The target is nitrate reductase from Martelella, possibly just one domain of it: MSHSFINPLAPRGHNIVNAASSIKEWTRAALSLDDSDIVSVNELACHLPGCPPKEAVILVMSGSGSVRKISIHKAIVDVRACDLCAALEVSQP

The starting binder is a nanobody, numbered sequentially along its chain: QVQLQESGGGLVQAGGSLRLSCAVSGISLTRIVVYWYRQAPGKQRELVAIITKYGGTYYADSAKGRFTISRDNTKNTVYLQMDNLKPEDTAVYYCNARKYFDTYWGQGTQVTVSS

Folding the sequences together gives this model.
Amino acid sequence: MSHSFINPLAPRGHNIVNAASSIKEWTRAALSLDDSDIVSVNELACHLPGCPPKEAVILVMSGSGSVRKISIHKAIVDVRACDLCAALEVSQP
Amino acid sequence: QVQLQESGGGLVQAGGSLRLSCAVSGISLTRIVVYWYRQAPGKQRELVAIITKYGGTYYADSAKGRFTISRDNTKNTVYLQMDNLKPEDTAVYYCNARKYFDTYWGQGTQVTVSS
């Protein structure tokens, strides 16, 4: 077992680190971010009745210091690029 | 102020080709990401293709292998080359530019693919 790589046939949730990294890459591309902009991806859990159990929260901090939030009501491992595009359309005033 | 103008739509027979243009004014293509979306009557708007400010590209599954997004930075224009068109490609096609959380839309151009 001398090599490791991600099994492309595995469910998307198999490796949360790779999923979070993918979300960061998609976010940088979708928003035309500069190198000075920071993206963090975190997962929040909700244990209240009727609450979605997982939420992926993307924070975007610009080089000017502003912070914007993108919320996707999925676990990080389940987020797809289309979820990000849809969330960006909803966040427009 | 930023403006987007689509052109190049029209009527074409199945199997044919069209090239759409999105002329951008008020901001350089090197500072924005440009999206092509389409919307057929009675359907939700769907993503077709993306070109990043560095020239990287992404395609929806419905477009892969048939559509090519490109740009000419000197004309500040993004293109969508659509080959092997099918009746299900019939829609209004929109270009959309985004910088950070700011977004700008064109008015759309109609593409109709006859069988």

All structures and changes in binding described here come from computation, not experiment.

Trial 1 makes the mutation R98F in CDR3, and it is expected to hurt badly. The binder's Arg98 rests against the target's Leu31 and hydrogen-bonds through its backbone to Ser32. With phenylalanine, no reliable binding arrangement emerges, perhaps because a rigid, neutral ring cannot replace a flexible, charged chain. The starting sequence remains the working design.

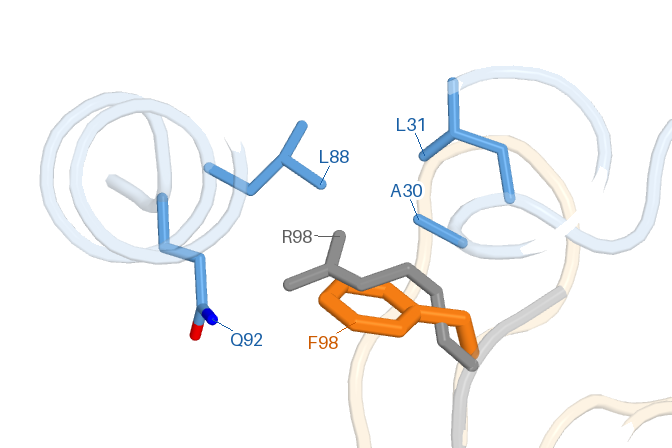
R98F laid onto the earlier design's pose, with the old side chain gray, the new one orange, and target residues Ala30, Leu31, Leu88 and Gln92 blue. Only one of the repeated predictions is pictured each time, with dashes for its possible hydrogen bonds; the description keeps to bonds found in a majority of the models.

Trial 2, V33A+T103Q, is expected to help. In CDR1, alanine keeps valine's backbone hydrogen bond to the target's Ser32. In CDR3, threonine only grazed the target's Gln92, while the longer glutamine lies against it and forms a hydrogen bond. The binder's Arg98 loses its Leu31 contact. The extra reach may explain the gain, though neither mutation is tested alone. Both enter the working design.

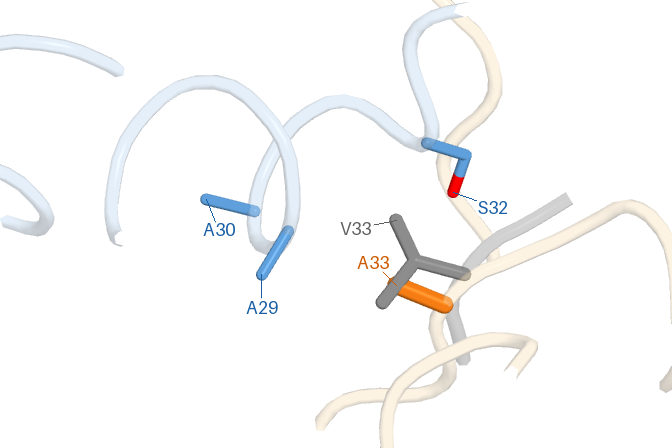
V33A beside the target's Ala29, Ala30 and Ser32.

Trial 3 tries R98S+Y100F, and a large loss of binding is expected. The binder's Tyr100, in CDR3, pairs backbones with the target's Leu31, lies against Leu33, Val60, Ser62 and Arg68, and hydrogen-bonds to Ser66. The variant lacks both its hydroxyl and Arg98's long side chain, and cannot be placed with confidence. The pair is dropped.

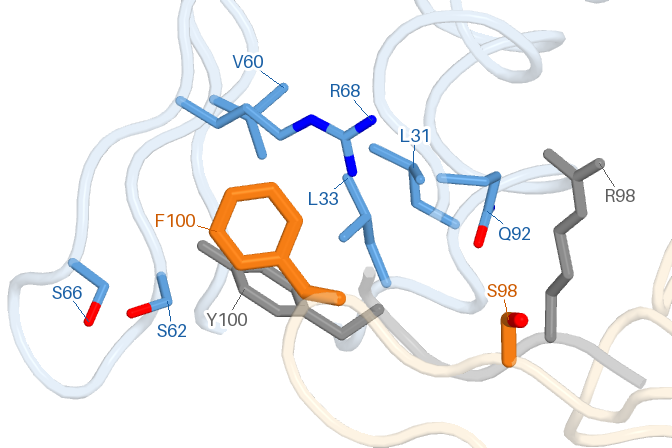
R98S+Y100F among the target's Leu31, Val60, Ser62, Ser66 and Arg68.

In trial 4, the CDR2 mutation Y54D is expected to help. Neither tyrosine nor aspartate touches the target consistently. Elsewhere, the binder's Tyr35 stops packing against the target's Ala30, and its Lys53 loses a hydrogen bond to the Ser32 backbone. The contacts do not explain the improvement, but Asp54 joins the working design.

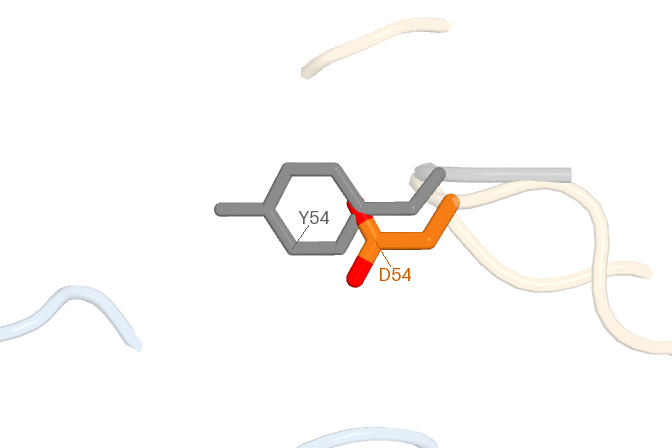
Y54D, with no target residue close enough to draw.

Trial 5 combines Y58L+Q103H, which is expected to hurt considerably. In CDR2, Tyr58 lay against the target's Cys85, whereas leucine meets Ala81. Histidine gives up glutamine's contact with the target's Gln92. The binder shifts, bringing its Ile50 onto Cys85 and letting its Arg98 hydrogen-bond to the Leu88 backbone, apparently without making up the loss. Neither mutation is kept.

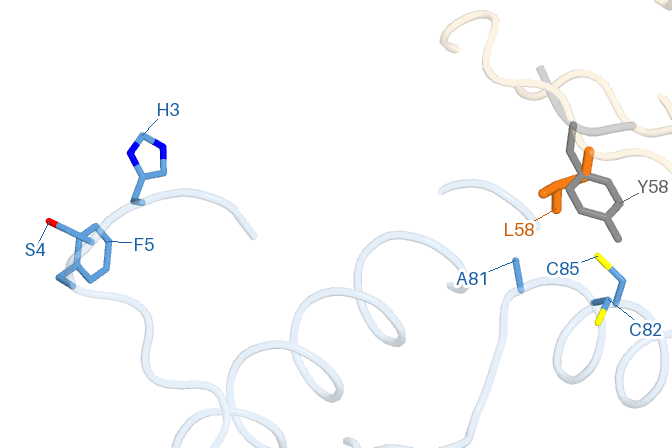
Y58L near the target's Ala81, Cys82 and Cys85.

For trial 6, Y100N+Q103P, the expectation is much weaker binding. Asparagine removes the ring that covered the target's Val60 and its neighbors, while proline constrains CDR3 and removes the amide that reached the target's Gln92. Either could be why no dependable complex is predicted. The working design stands.

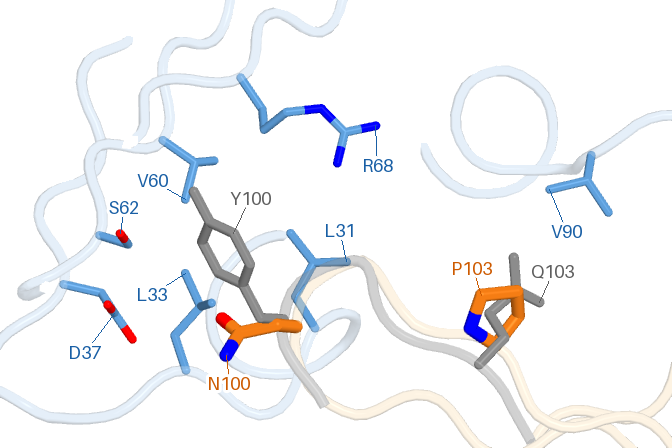
Y100N+Q103P with the target's Leu31, Val60, Ser62 and Arg68.

Trial 7 brings I50V+Y58K to CDR2 and is expected to hurt severely. Shortening Ile50 ends its faint contact with the target's Cys85. Lysine also leaves Cys85, which Tyr58 covered, and only brushes the target's Trp26. A charged chain is plausibly a poor substitute for a ring on this nonpolar patch. Both are discarded.

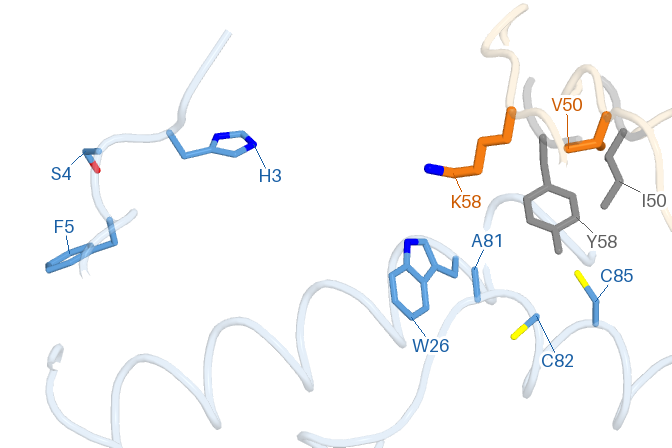
I50V+Y58K near the target's Trp26, Ala81, Cys82 and Cys85.

The mutation in trial 8 is F101Y, in CDR3, and it is expected to do substantial harm. The binder's Phe101 nestles among the target's Leu31, Val60, Arg68 and Ile70. Adding one hydroxyl leaves no convincing bound structure, which suggests that this largely hydrophobic site has little room for a polar tip. Phe101 stays.

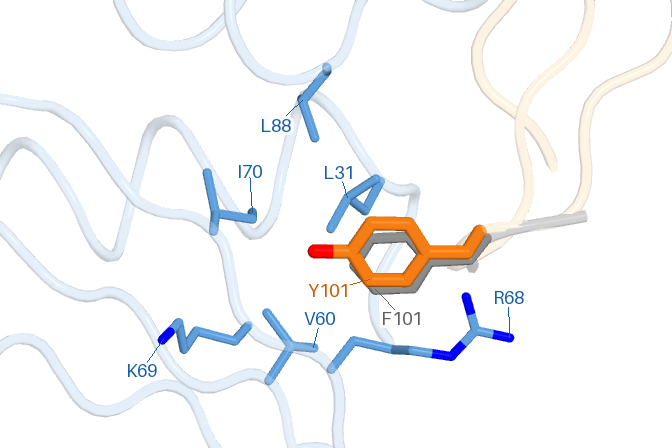
F101Y among the target's Leu31, Val60, Arg68 and Ile70.

Trial 9, Y58L+F101V, is expected to hurt a great deal. Smaller aliphatic side chains replace two binder rings, one on the target's Cys85 and one in the site around Val60 and Ile70. The complex becomes too uncertain to read new contacts from, so hydrophobicity alone seems insufficient for at least one position. Nothing carries forward.

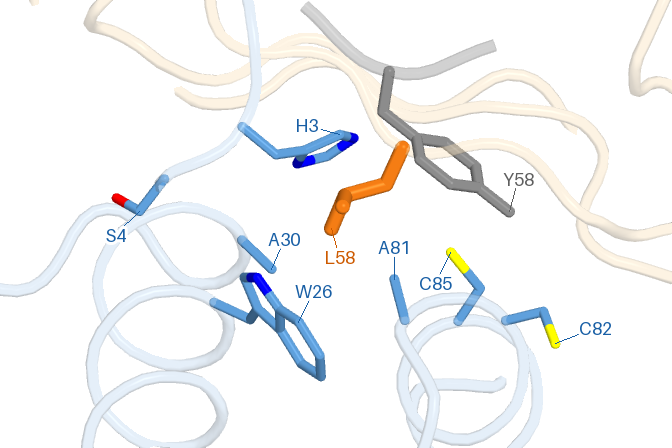
Y58L beside the target's Trp26, Ala81, Cys82 and Cys85.

With K53R+Y58K in trial 10, binding is expected to suffer heavily. In CDR2, arginine preserves lysine's contacts with the target's Ser32 and Leu33 and its salt bridge to Asp34, and adds a hydrogen bond to the Ser32 backbone. The binder's Lys58 again abandons Cys85 and just grazes Trp26, making it the likelier cause. The pair is set aside.

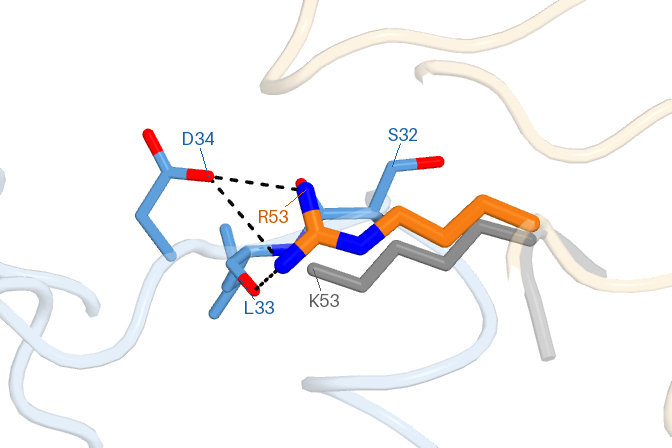
K53R with the target's Ser32, Leu33 and Asp34.

Trial 11 introduces T52M+Y100F, and this is expected to help. In CDR2, Thr52 touched the target's Phe5 and Ala29, while methionine spreads over Trp26, Ala29 and Ala30, a nonpolar helical surface suited to its flexible chain. The binder's Ala33 now meets Ala30, its Ile50 meets Trp26, and its Lys53 pairs backbones with Ala29.

The binder's Phe100 loses the Leu33 contact and the Ser66 hydrogen bond, but keeps the Leu31 backbone bond and lies on Val60, Ser62, Ser66 and Arg68. The hydroxyl thus looks dispensable, pointing toward R98S as the trouble in trial 3. Both mutations enter the working design and share the credit.

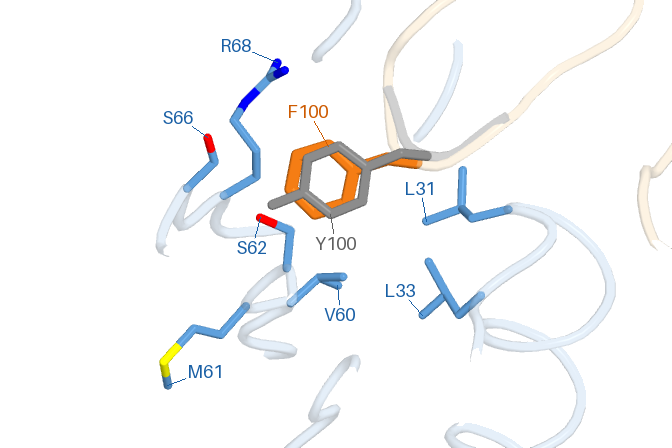
Y100F against the target's Leu31, Val60, Ser62, Ser66 and Arg68.

Trial 12 tests F100R, which is expected to hurt sharply. Arginine keeps the backbone bond to the target's Leu31, but leaves the Val60 surface for Leu33 and salt bridges with Asp34 and Asp37. The binder's Lys53, Arg98 and Lys99 each lose a contact too. Exposed salt bridges seem a poor trade for the ring's packing, and Phe100 is retained.

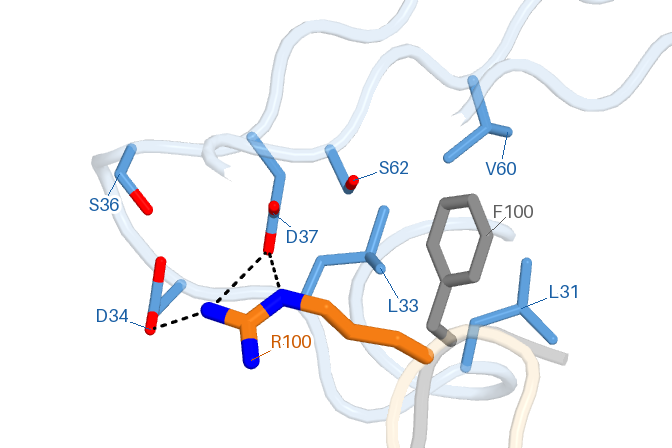
F100R near the target's Leu33, Asp34, Asp37 and Val60.

In trial 13, K53M+F101L is expected to hurt. Methionine keeps the backbone pairing with the target's Ala29 but loses lysine's hydrogen bond to the Leu33 backbone. Leucine touches the target's Arg68 and Pro93, vacating Leu31, Val60 and Ile70. The binder's Ile50 and Met52 also come off Trp26. New contacts elsewhere apparently fall short, and neither mutation is adopted.

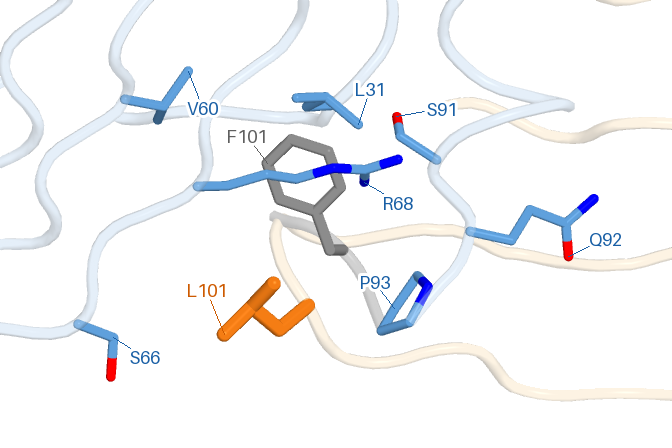
F101L with the target's Leu31, Val60, Arg68 and Pro93.

Trial 14, A33V+Q103T, restores two starting residues and is expected to weaken binding greatly. Valine keeps alanine's contacts with the target's Ala30 and Ser32, but threonine loses the Gln92 hydrogen bond. The binder's Ile50 and Met52 slip off Trp26, and Met52 off Ala30, perhaps crowded by the larger valine. Ala33 and Gln103 remain.

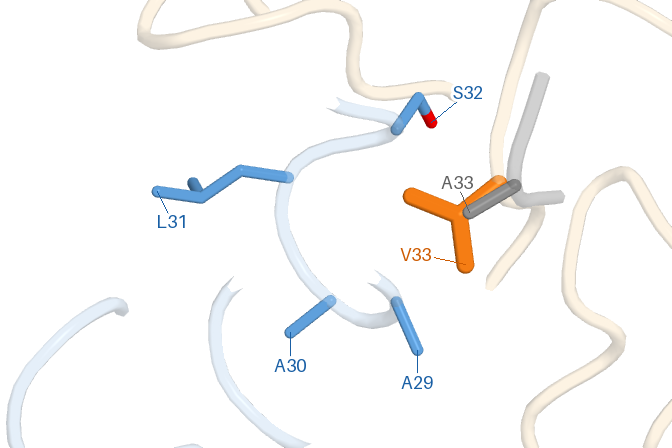
A33V next to the target's Ala29, Ala30, Leu31 and Ser32.

A steep drop in binding is expected from trial 15, I32L+M52G. The binder's position 32, in CDR1, only skims the target's Ser32 either way. Glycine gives up methionine's hold on the target's Trp26 and Ala30 and scarcely reaches Ala29, and neighboring contacts loosen. The binder's Lys53 regains its Asp34 salt bridge, but the uncovered helix probably matters more. The working design is unchanged.

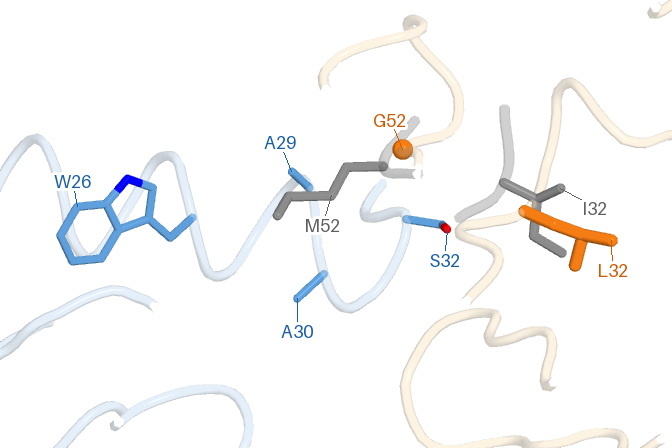
I32L+M52G with the target's Trp26, Ala29, Ala30 and Ser32.

Trial 16 pairs R31G+M52V and is expected to hurt markedly. In CDR1, arginine and glycine both make only glancing contact with the target's Ser32. Valine reaches just Ala29 of methionine's three target partners, and the binder's Ala33, Ile50 and Lys53 lose their contacts with that helix. Length at position 52 appears important, though Gly31 may also contribute. Both are left behind.

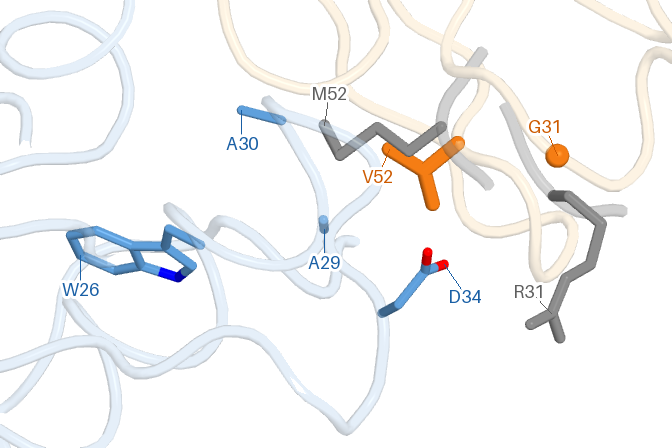
R31G+M52V near the target's Trp26, Ala29, Ala30 and Asp34.

Trial 17 applies F101Y to the updated working design, where it is expected to hurt badly. This time the new contacts can be read: tyrosine leaves the target's Leu31, Val60 and Ile70, lies against Val67, Arg68 and Pro93, and hydrogen-bonds to the Val67 backbone. The hydroxyl seems to find a partner at the cost of the ring's hydrophobic seat. Phe101 is kept.

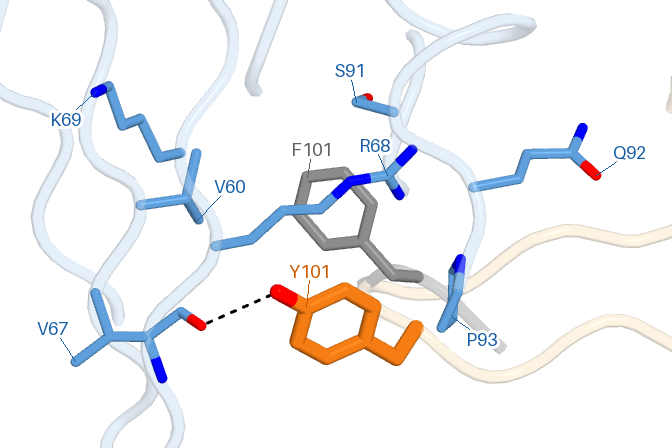
F101Y beside the target's Val60, Val67, Arg68 and Pro93.

In trial 18, D54V+F100I is expected to do major harm. Valine loses aspartate's slight touch on the target's Ala29. Isoleucine keeps most of phenylalanine's partners, trading the target's Ser66 for Leu33 and adding a backbone hydrogen bond to Arg68. The binder's Lys53, Tyr58 and Lys99 each lose a contact, but these changes do not clearly explain so large an effect. Neither mutation is kept.

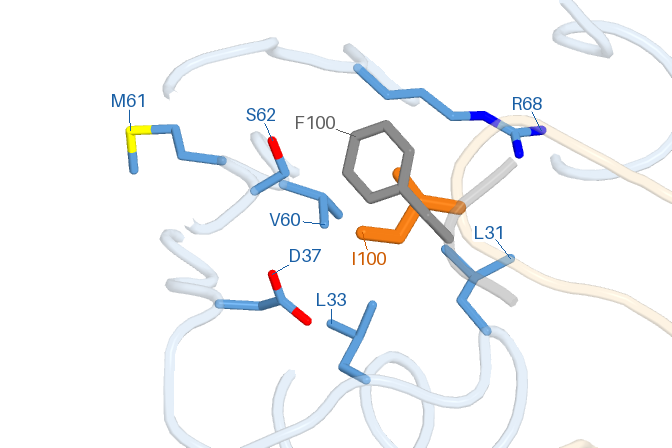
D54V+F100I, showing F100I with the target's Leu31, Leu33, Val60, Ser62 and Arg68.

The best design overall comes from trial 11 and carries V33A+T52M+Y54D+Y100F+T103Q. It is predicted to bind far better than the start, with moderate confidence in the modelled interface: QVQLQESGGGLVQAGGSLRLSCAVSGISLTRIAVYWYRQAPGKQRELVAIIMKDGGTYYADSAKGRFTISRDNTKNTVYLQMDNLKPEDTAVYYCNARKFFDQYWGQGTQVTVSS

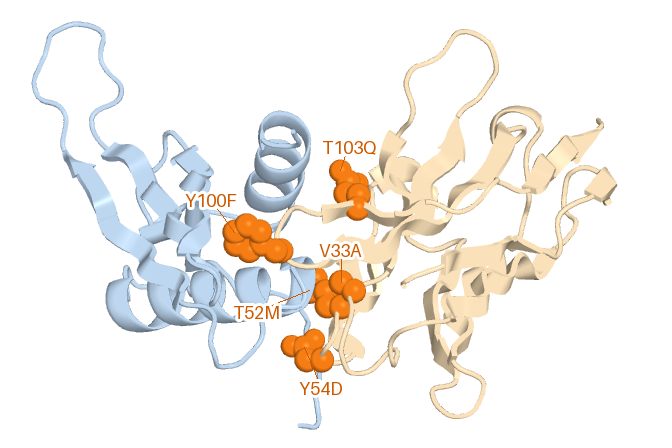
The final complex, with the target pale blue, the binder pale orange, and side chains that differ from the start as orange spheres.

Against this target, the predictions favor two CDR3 rings: Phe101 among the target's Leu31, Val60, Arg68 and Ile70, and Phe100 (or tyrosine) over Val60, Ser62 and Arg68. They favor keeping the binder's Arg98, which in the best design also forms a salt bridge with the target's Glu89. The binder's Tyr35 and framework Tyr37, never varied, hydrogen-bond to the Ala30 backbone and Glu89, respectively.

Paired mutations suggest, less firmly, a long nonpolar side chain at binder position 52 for the target's Trp26, Ala29 and Ala30, with a small one at 33. They also point to tyrosine at 58 over the target's Cys85, lysine at 53 for the Leu33 backbone, and glutamine at 103 to reach Gln92. Aspartate at 54 is favored over tyrosine for reasons the contacts leave open.

The changes to avoid are a hydroxyl or smaller side chain at binder position 101, arginine at 100, replacing Arg98, shortening Met52 and removing the ring at 58. In these predictions, a new salt bridge or hydrogen bond does not repay the loss of well-fitted nonpolar packing.